# Substitutions in a minibinder against thioredoxin TrxB1_1

The binder covered a largely nonpolar surface of thioredoxin TrxB1_1 from Actinomycetes, made up of several strands, an adjacent helix and the loops around them. It was a 65-residue minibinder and made most of its contacts through its second helix.

Target sequence: MPTVSLNHDTFESTVTDNSLVLVDFWASYCRPCHAFAPTYERSAQTHPDVVHAKVDTQTEPALAAAAGVRSIPTVMAFRDGVLVITSPVPCPRPSSKT

Starting binder: EDFLEEMSPGLLVDFLIMVAQALMNPDESEEELFRKFMRMMKANGVSEKEGKKFFKEFLKIIKNQ

Modelled complex:
């Protein structure tokens, strides 16, 4: 199932009208967001019963702020319109740099 | 929270989905949840020992909802 882009007009209805919704908050300038995108798209194909939504924080800064987004990429999970868990997506670090 | 930082992005997404699914199905037994959770951990290359550690954190999350 393809991911769906949300805006301030469609966000609330999408998270309330579907049993399980994930939301990926991202931006085009964000390199870790682009690194995460293939993983998120693969999840959407694997879990067609879960809505995989995306919010562009550049075009929807007020929506992102209202949702409590403090870093990107961040994924939020909603059950019947209720936010149940939020997590920043870990950014890969070269731990072998020493 | 801190344990989520230890997860790969793929494992994180799978974990978040399983949290939301468990909350939809409150009749599911802890034994059924454990089997599903540990199968997910194995599929993501997580050891049995680490998977059991993450399961404890998973249970804390769903019990606090």
């Amino acid at each position: 199932m393809p991911t769906v882009s949300l805006n301030h007009d469609t966000f609330e209805s999408t998270v309330t009208d579907n049993s399980l919704v994930l939301v990926d908050f991202w931006a085009s300038y964000c390199r870790p967001c682009h690194a995460f995108a293939p993983t998120y798209e693969r999840s959407a194909q694997t879990h067609p019963d879960v809505v995989h939504a995306k919010v562009d924080t550049q075009t929807e800064p007020a929506l992102a702020a209202a949702a409590g987004v403090r870093s990107i990429p961040t994924v939020m999970a909603f059950r019947d319109g209720v936010l149940v868990i939020t997590s920043p997506v870990p950014c890969p670090r070269p731990s072998s740099k020493t | 929270e801190d344990f989520l930082e230890e997860m790969s992005p793929g494992l994180l997404v799978d974990f978040l989905i399983m949290v939301a699914q468990a909350l939809m199905n409150p009749d599911e037994s802890e034994e059924e949840l454990f089997r599903k959770f540990m199968r997910m951990m194995k599929a993501n290359g997580v050891s049995e020992k680490e998977g059991k550690k993450f399961f404890k954190e998973f249970l804390k999350i769903i019990k606090n909802q």

All structures and effects described here came from computation, with interfaces scored and nothing measured by experiment. Each round was compared with the parent, the best design up to that point.

## 1. M to D at position 7

The binder's M7, in a loop, only grazed target P90. Replacing it with D gave a far poorer predicted binder, and the starting design remained the parent. D7 had no stable contact with the target. So slight a lost contact did not explain so large a drop.

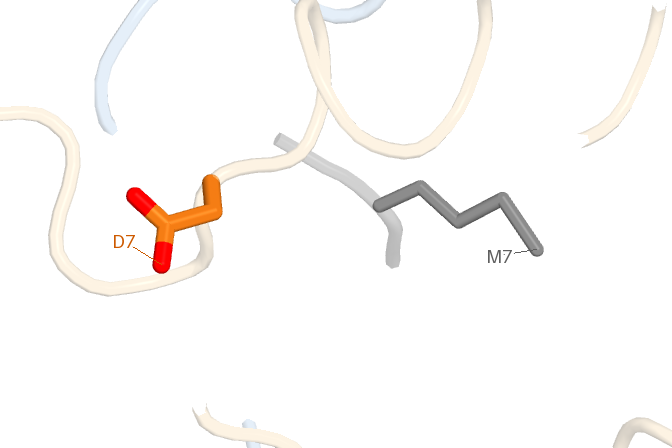
M to D at position 7, with the old binder laid onto the new pose, the old side chain gray and the new one orange; target residues, blue in these close-ups, are too distant to be drawn here. In every panel, a dashed line is a polar contact in that particular model; the text goes by what most predictions agree on, which may be fewer bonds.

## 2. A to V at position 20

In the second helix, binder A20 rested against target L20. With V there, predicted affinity fell sharply, and the substitution was dropped. The variant could not be placed reliably on the target. The site may have been too tight for a branched side chain, and valine also suits helices less well than alanine.

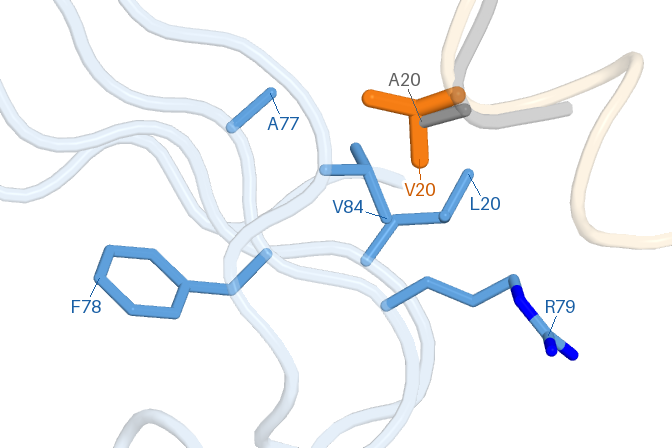
A to V at position 20, with the variant laid onto the earlier design's pose, near target L20, A77, F78, R79 and V84.

## 3. I to P at position 17

Binder I17, also in the second helix, lay against target L22 and H47. The proline variant was far inferior by the score and was not kept. P17 still touched L22 but lost H47, while binder V13 picked up target S43. Proline lacks the backbone NH needed for helical hydrogen bonding, so it probably strained the helix as well as shortening the side chain's reach.

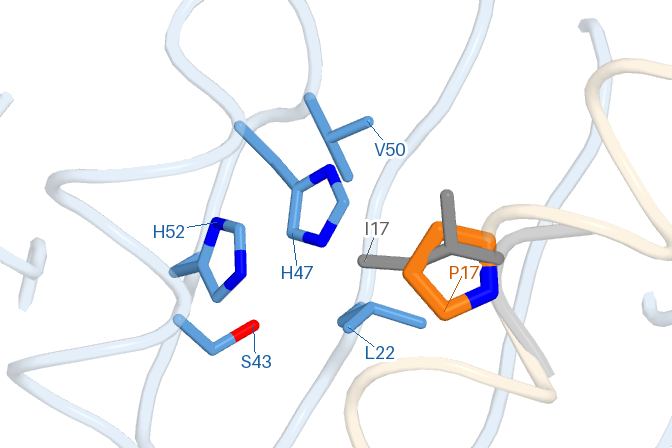
I to P at position 17, with target L22, S43, H47, V50 and H52.

## 4. L to T at position 12

Binder L12 sat against target S87 and V89. Threonine was predicted to weaken binding greatly, so the parent stood. T12 merely brushed S87, P88 and P90. Binder L16 gained contact with S87, and the backbone of binder L23 formed a hydrogen bond to target R79, but these did not compensate. The shorter, more polar side chain probably could not replace leucine's nonpolar contact with V89.

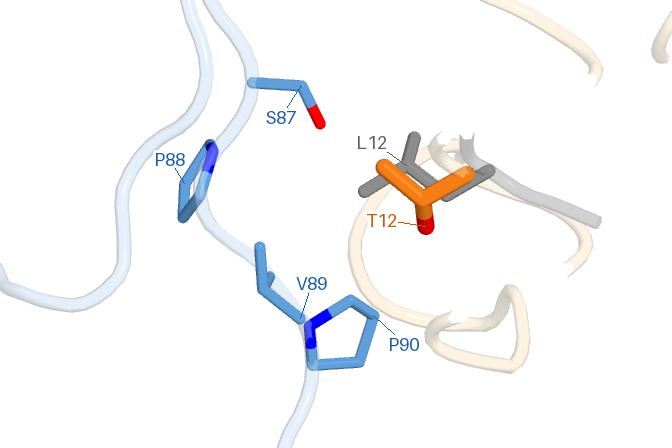
L to T at position 12, with target S87, P88, V89 and P90.

## 5. L to F at position 16

From the middle of the second helix, binder L16 contacted V75 and I85 on the target's strands. The phenylalanine variant was a better predicted binder and became the parent. F16 kept those contacts and added M76, A77, T86 and S87, suggesting that the broad ring filled space that leucine had left open.

Elsewhere, binder F15 met target I85, while binder I61 lost it. Hydrogen bonds appeared from binder Q21 to target D49 and from the binder's L23 backbone to target R79.

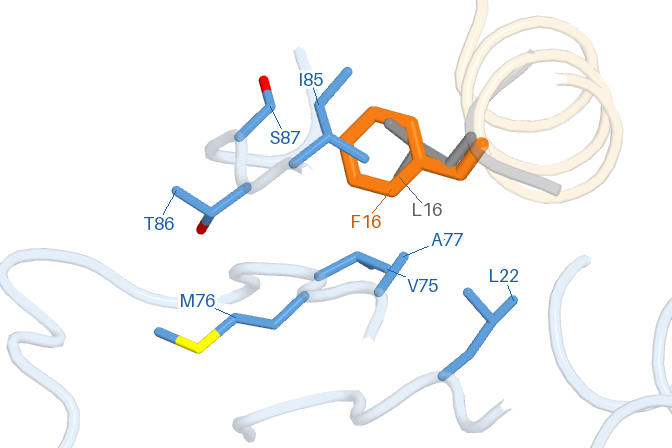
L to F at position 16, with target L22, V75, M76, A77, I85, T86 and S87.

## 6. F to Y at position 16

The parent's F16 lay across target V75, M76, A77, I85, T86 and S87. Predicted affinity rose with tyrosine, and Y16 was carried forward. It packed against L22, V75, M76, A77 and I85 and hydrogen-bonded to the backbone of V75 and S87. The likely advantage was that tyrosine kept the aromatic ring while its hydroxyl paired with backbone groups that phenylalanine's ring could not satisfy.

Around it, binder L4 gained target S87 as binder L12 lost it, and binder V19 gained target I85 as binder F15 lost it. Binder I17 traded target L22 for V50.

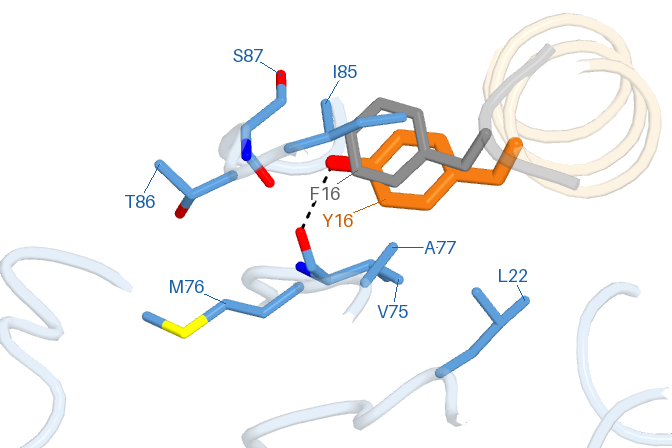
F to Y at position 16, with target L22, V75, M76, A77, I85, T86 and S87.

## 7. E to F at position 5

Binder E5, in the first helix, leaned on target P88. The phenylalanine variant was expected to be a weaker binder and was set aside. F5 lay against P90 instead. Aromatic rings often pack well on proline, but here the ring apparently did not make up for the lost P88 contact.

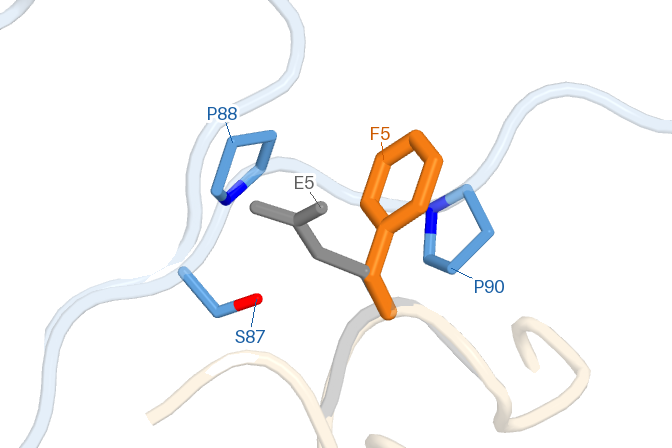
E to F at position 5, with target S87, P88 and P90.

## 8. L to K at position 12

In the current parent, binder L12 contacted target V89. Lysine made a much poorer predicted binder, and leucine stayed. No dependable binding pose emerged. As with threonine, a polar group had replaced a hydrocarbon beside V89, and burying a charge there would probably have been costly.

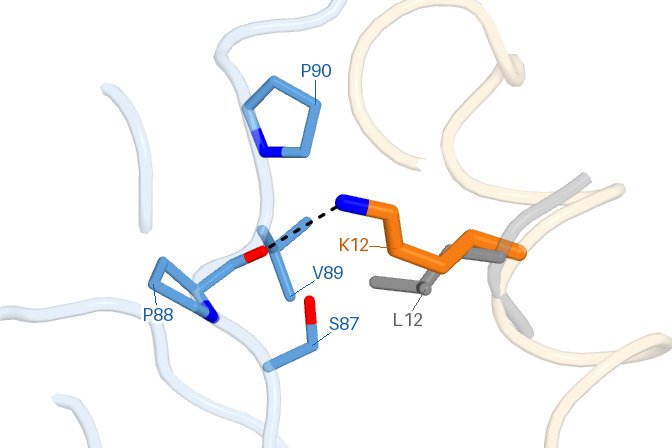
L to K at position 12, with target S87, P88, V89 and P90.

## 9. P to K at position 9

Near the start of the second helix, binder P9 nestled against target F36 and V89. Predicted affinity fell steeply with K, leaving the parent unchanged. The variant's position on the target was uncertain. Proline's compact ring likely suited these nonpolar neighbors, and may have helped start the helix, in ways that a long, charged side chain could not.

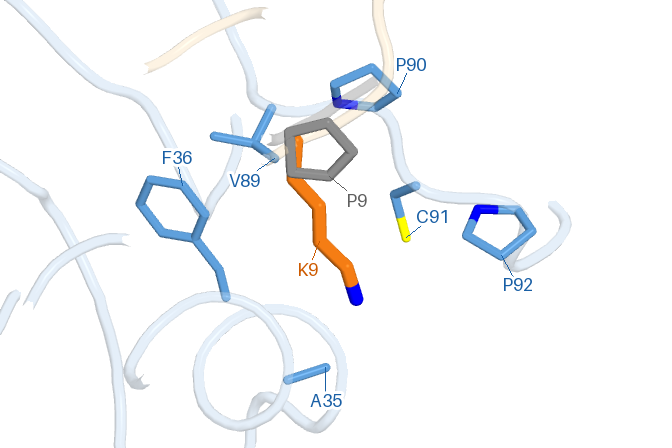
P to K at position 9, with target A35, F36, V89, P90, C91 and P92.

## 10. E to W at position 5

The parent still had E5 against target P88. Tryptophan was predicted to weaken binding substantially and was not adopted. W5 made only glancing contact with P90, and binder A20 lost target V50. Both aromatic replacements had given up P88, and the bulkier one fared worse, suggesting that large rings fitted this edge of the interface poorly.

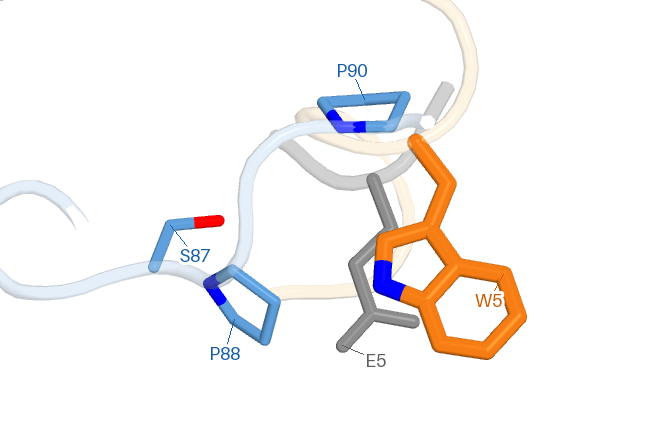
E to W at position 5, with target S87, P88 and P90.

## 11. L to Q at position 23

Toward the far end of the second helix, binder L23 lay against target R79 and V84. By the score, the glutamine variant was far inferior, and it was discarded. It yielded no trustworthy pose. Glutamine is close to leucine in size, so the likely problem was a polar amide where nonpolar packing was needed.

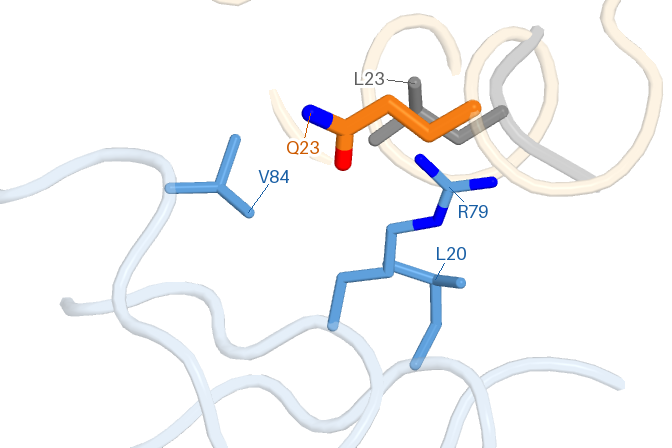
L to Q at position 23, with the variant laid onto the earlier design's pose, near target L20, R79 and V84.

## 12. L to D at position 23

The same leucine, touching target R79 and V84, was changed to aspartate. This variant was expected to be a much weaker binder, so L23 was retained. D23 contacted R79 and formed a salt bridge with it, but lost V84, and binder A20 lost target L20 and V50. Binder F15 gained target I85, and binder Y16 gained packing and a hydrogen bond to the backbone at target T86. The charge pair apparently could not repay the lost nonpolar contacts.

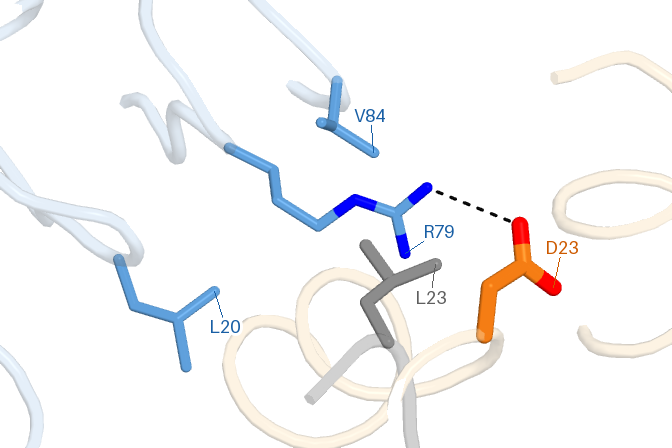
L to D at position 23, with target L20, R79 and V84.

## 13. Y to I at position 16

Binder Y16 packed against target L22, V75, M76, A77 and I85, with hydrogen bonds to the backbone of V75 and S87. With isoleucine, predicted affinity fell a long way, and the parent kept tyrosine. The binder adopted a different pose, with I16 against target F36 and S43. Leucine had held the original site, so the missing ring and hydroxyl were probably not the whole cause. Isoleucine's branching next to the backbone may also have fitted badly.

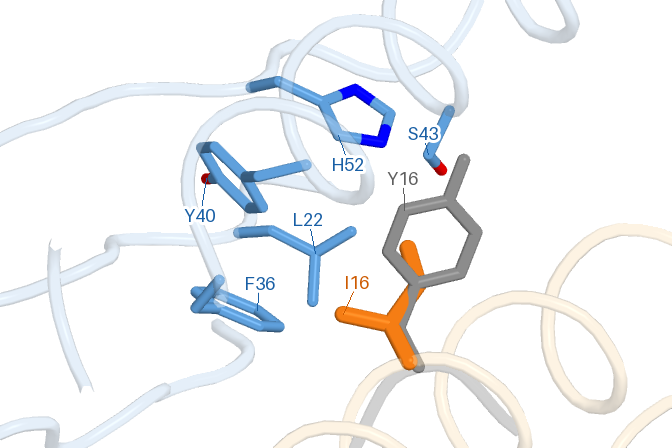
Y to I at position 16, with the old binder laid onto the new pose, near target L22, F36, Y40, S43 and H52.

## 14. Q to N at position 21

In this parent, binder Q21 only skimmed target H47 and D49. Shortening it to asparagine left predicted affinity about the same, and the parent was kept. N21 made no persistent contact, and binder A20 lost target V50. The glutamine had probably contributed little.

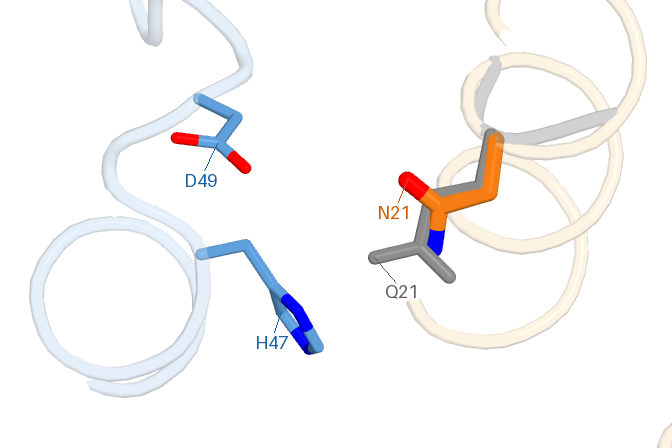
Q to N at position 21, with target H47 and D49.

## 15. L to A at position 23

Binder L23, against target R79 and V84, was trimmed to alanine. The result was a far poorer predicted binder and was not carried forward. A23 touched R79 and hydrogen-bonded to it through the backbone, but did not reach V84. Binder I17 and A20 lost target V50. Binder V19 lost target I85, which binder L4 and F15 now touched, and binder Y16 gained a hydrogen bond to the backbone of target T86. Taken with Q and D, this suggested that the position needed both bulk and nonpolar character.

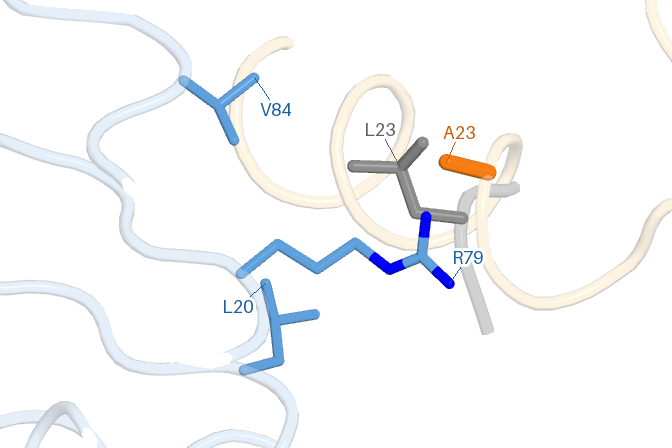
L to A at position 23, with target L20, R79 and V84.

## 16. Q to Y at position 65

The binder's C-terminal Q65 rested on target V84. Tyrosine was predicted to weaken binding, and glutamine stayed. Y65 left V84 and only brushed R79, so the larger ring seemed to give up a contact without finding a useful replacement.

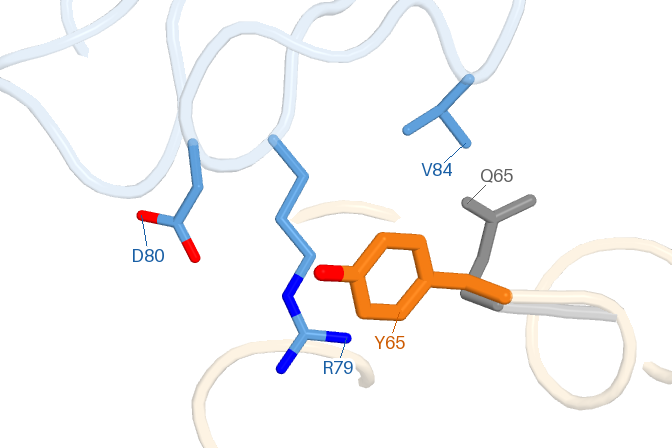
Q to Y at position 65, with target R79, D80 and V84.

## The best design and the target's preferences

The best design came from round 6 and differed from the start only by L to Y at position 16, reached through F. It was a better predicted binder than the start, and its interface was modelled with confidence.

Final binder: EDFLEEMSPGLLVDFYIMVAQALMNPDESEEELFRKFMRMMKANGVSEKEGKKFFKEFLKIIKNQ

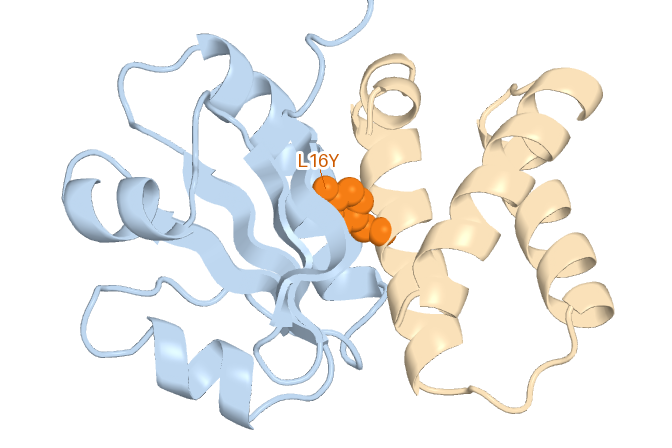
The whole final complex, with the target pale blue, the binder pale orange and the changed side chain, Y16, as orange spheres.

The predictions favored an aromatic anchor at binder position 16, ideally tyrosine, which covered target L22, V75, M76, A77 and I85 and hydrogen-bonded to the backbone of V75 and S87. They also favored nonpolar side chains along the rest of that helix: P9 against target F36 and V89, L12 against V89, I17 against H47 and V50, a small A20 against L20 and V50, and a full-sized L23 against R79 and V84. Binder L4, V13, V19 and M24 also made contact but were never varied.

At the edges, the predictions preferred the binder's existing E5, M7 and Q65, while position 21 tolerated either amide. They argued against large rings at positions 5 and 65, aspartate at 7, lysine at 9, beta-branched residues at 16 and 20, proline at 17, and polar or shortened side chains at 12 and 23, even one that formed a salt bridge with target R79.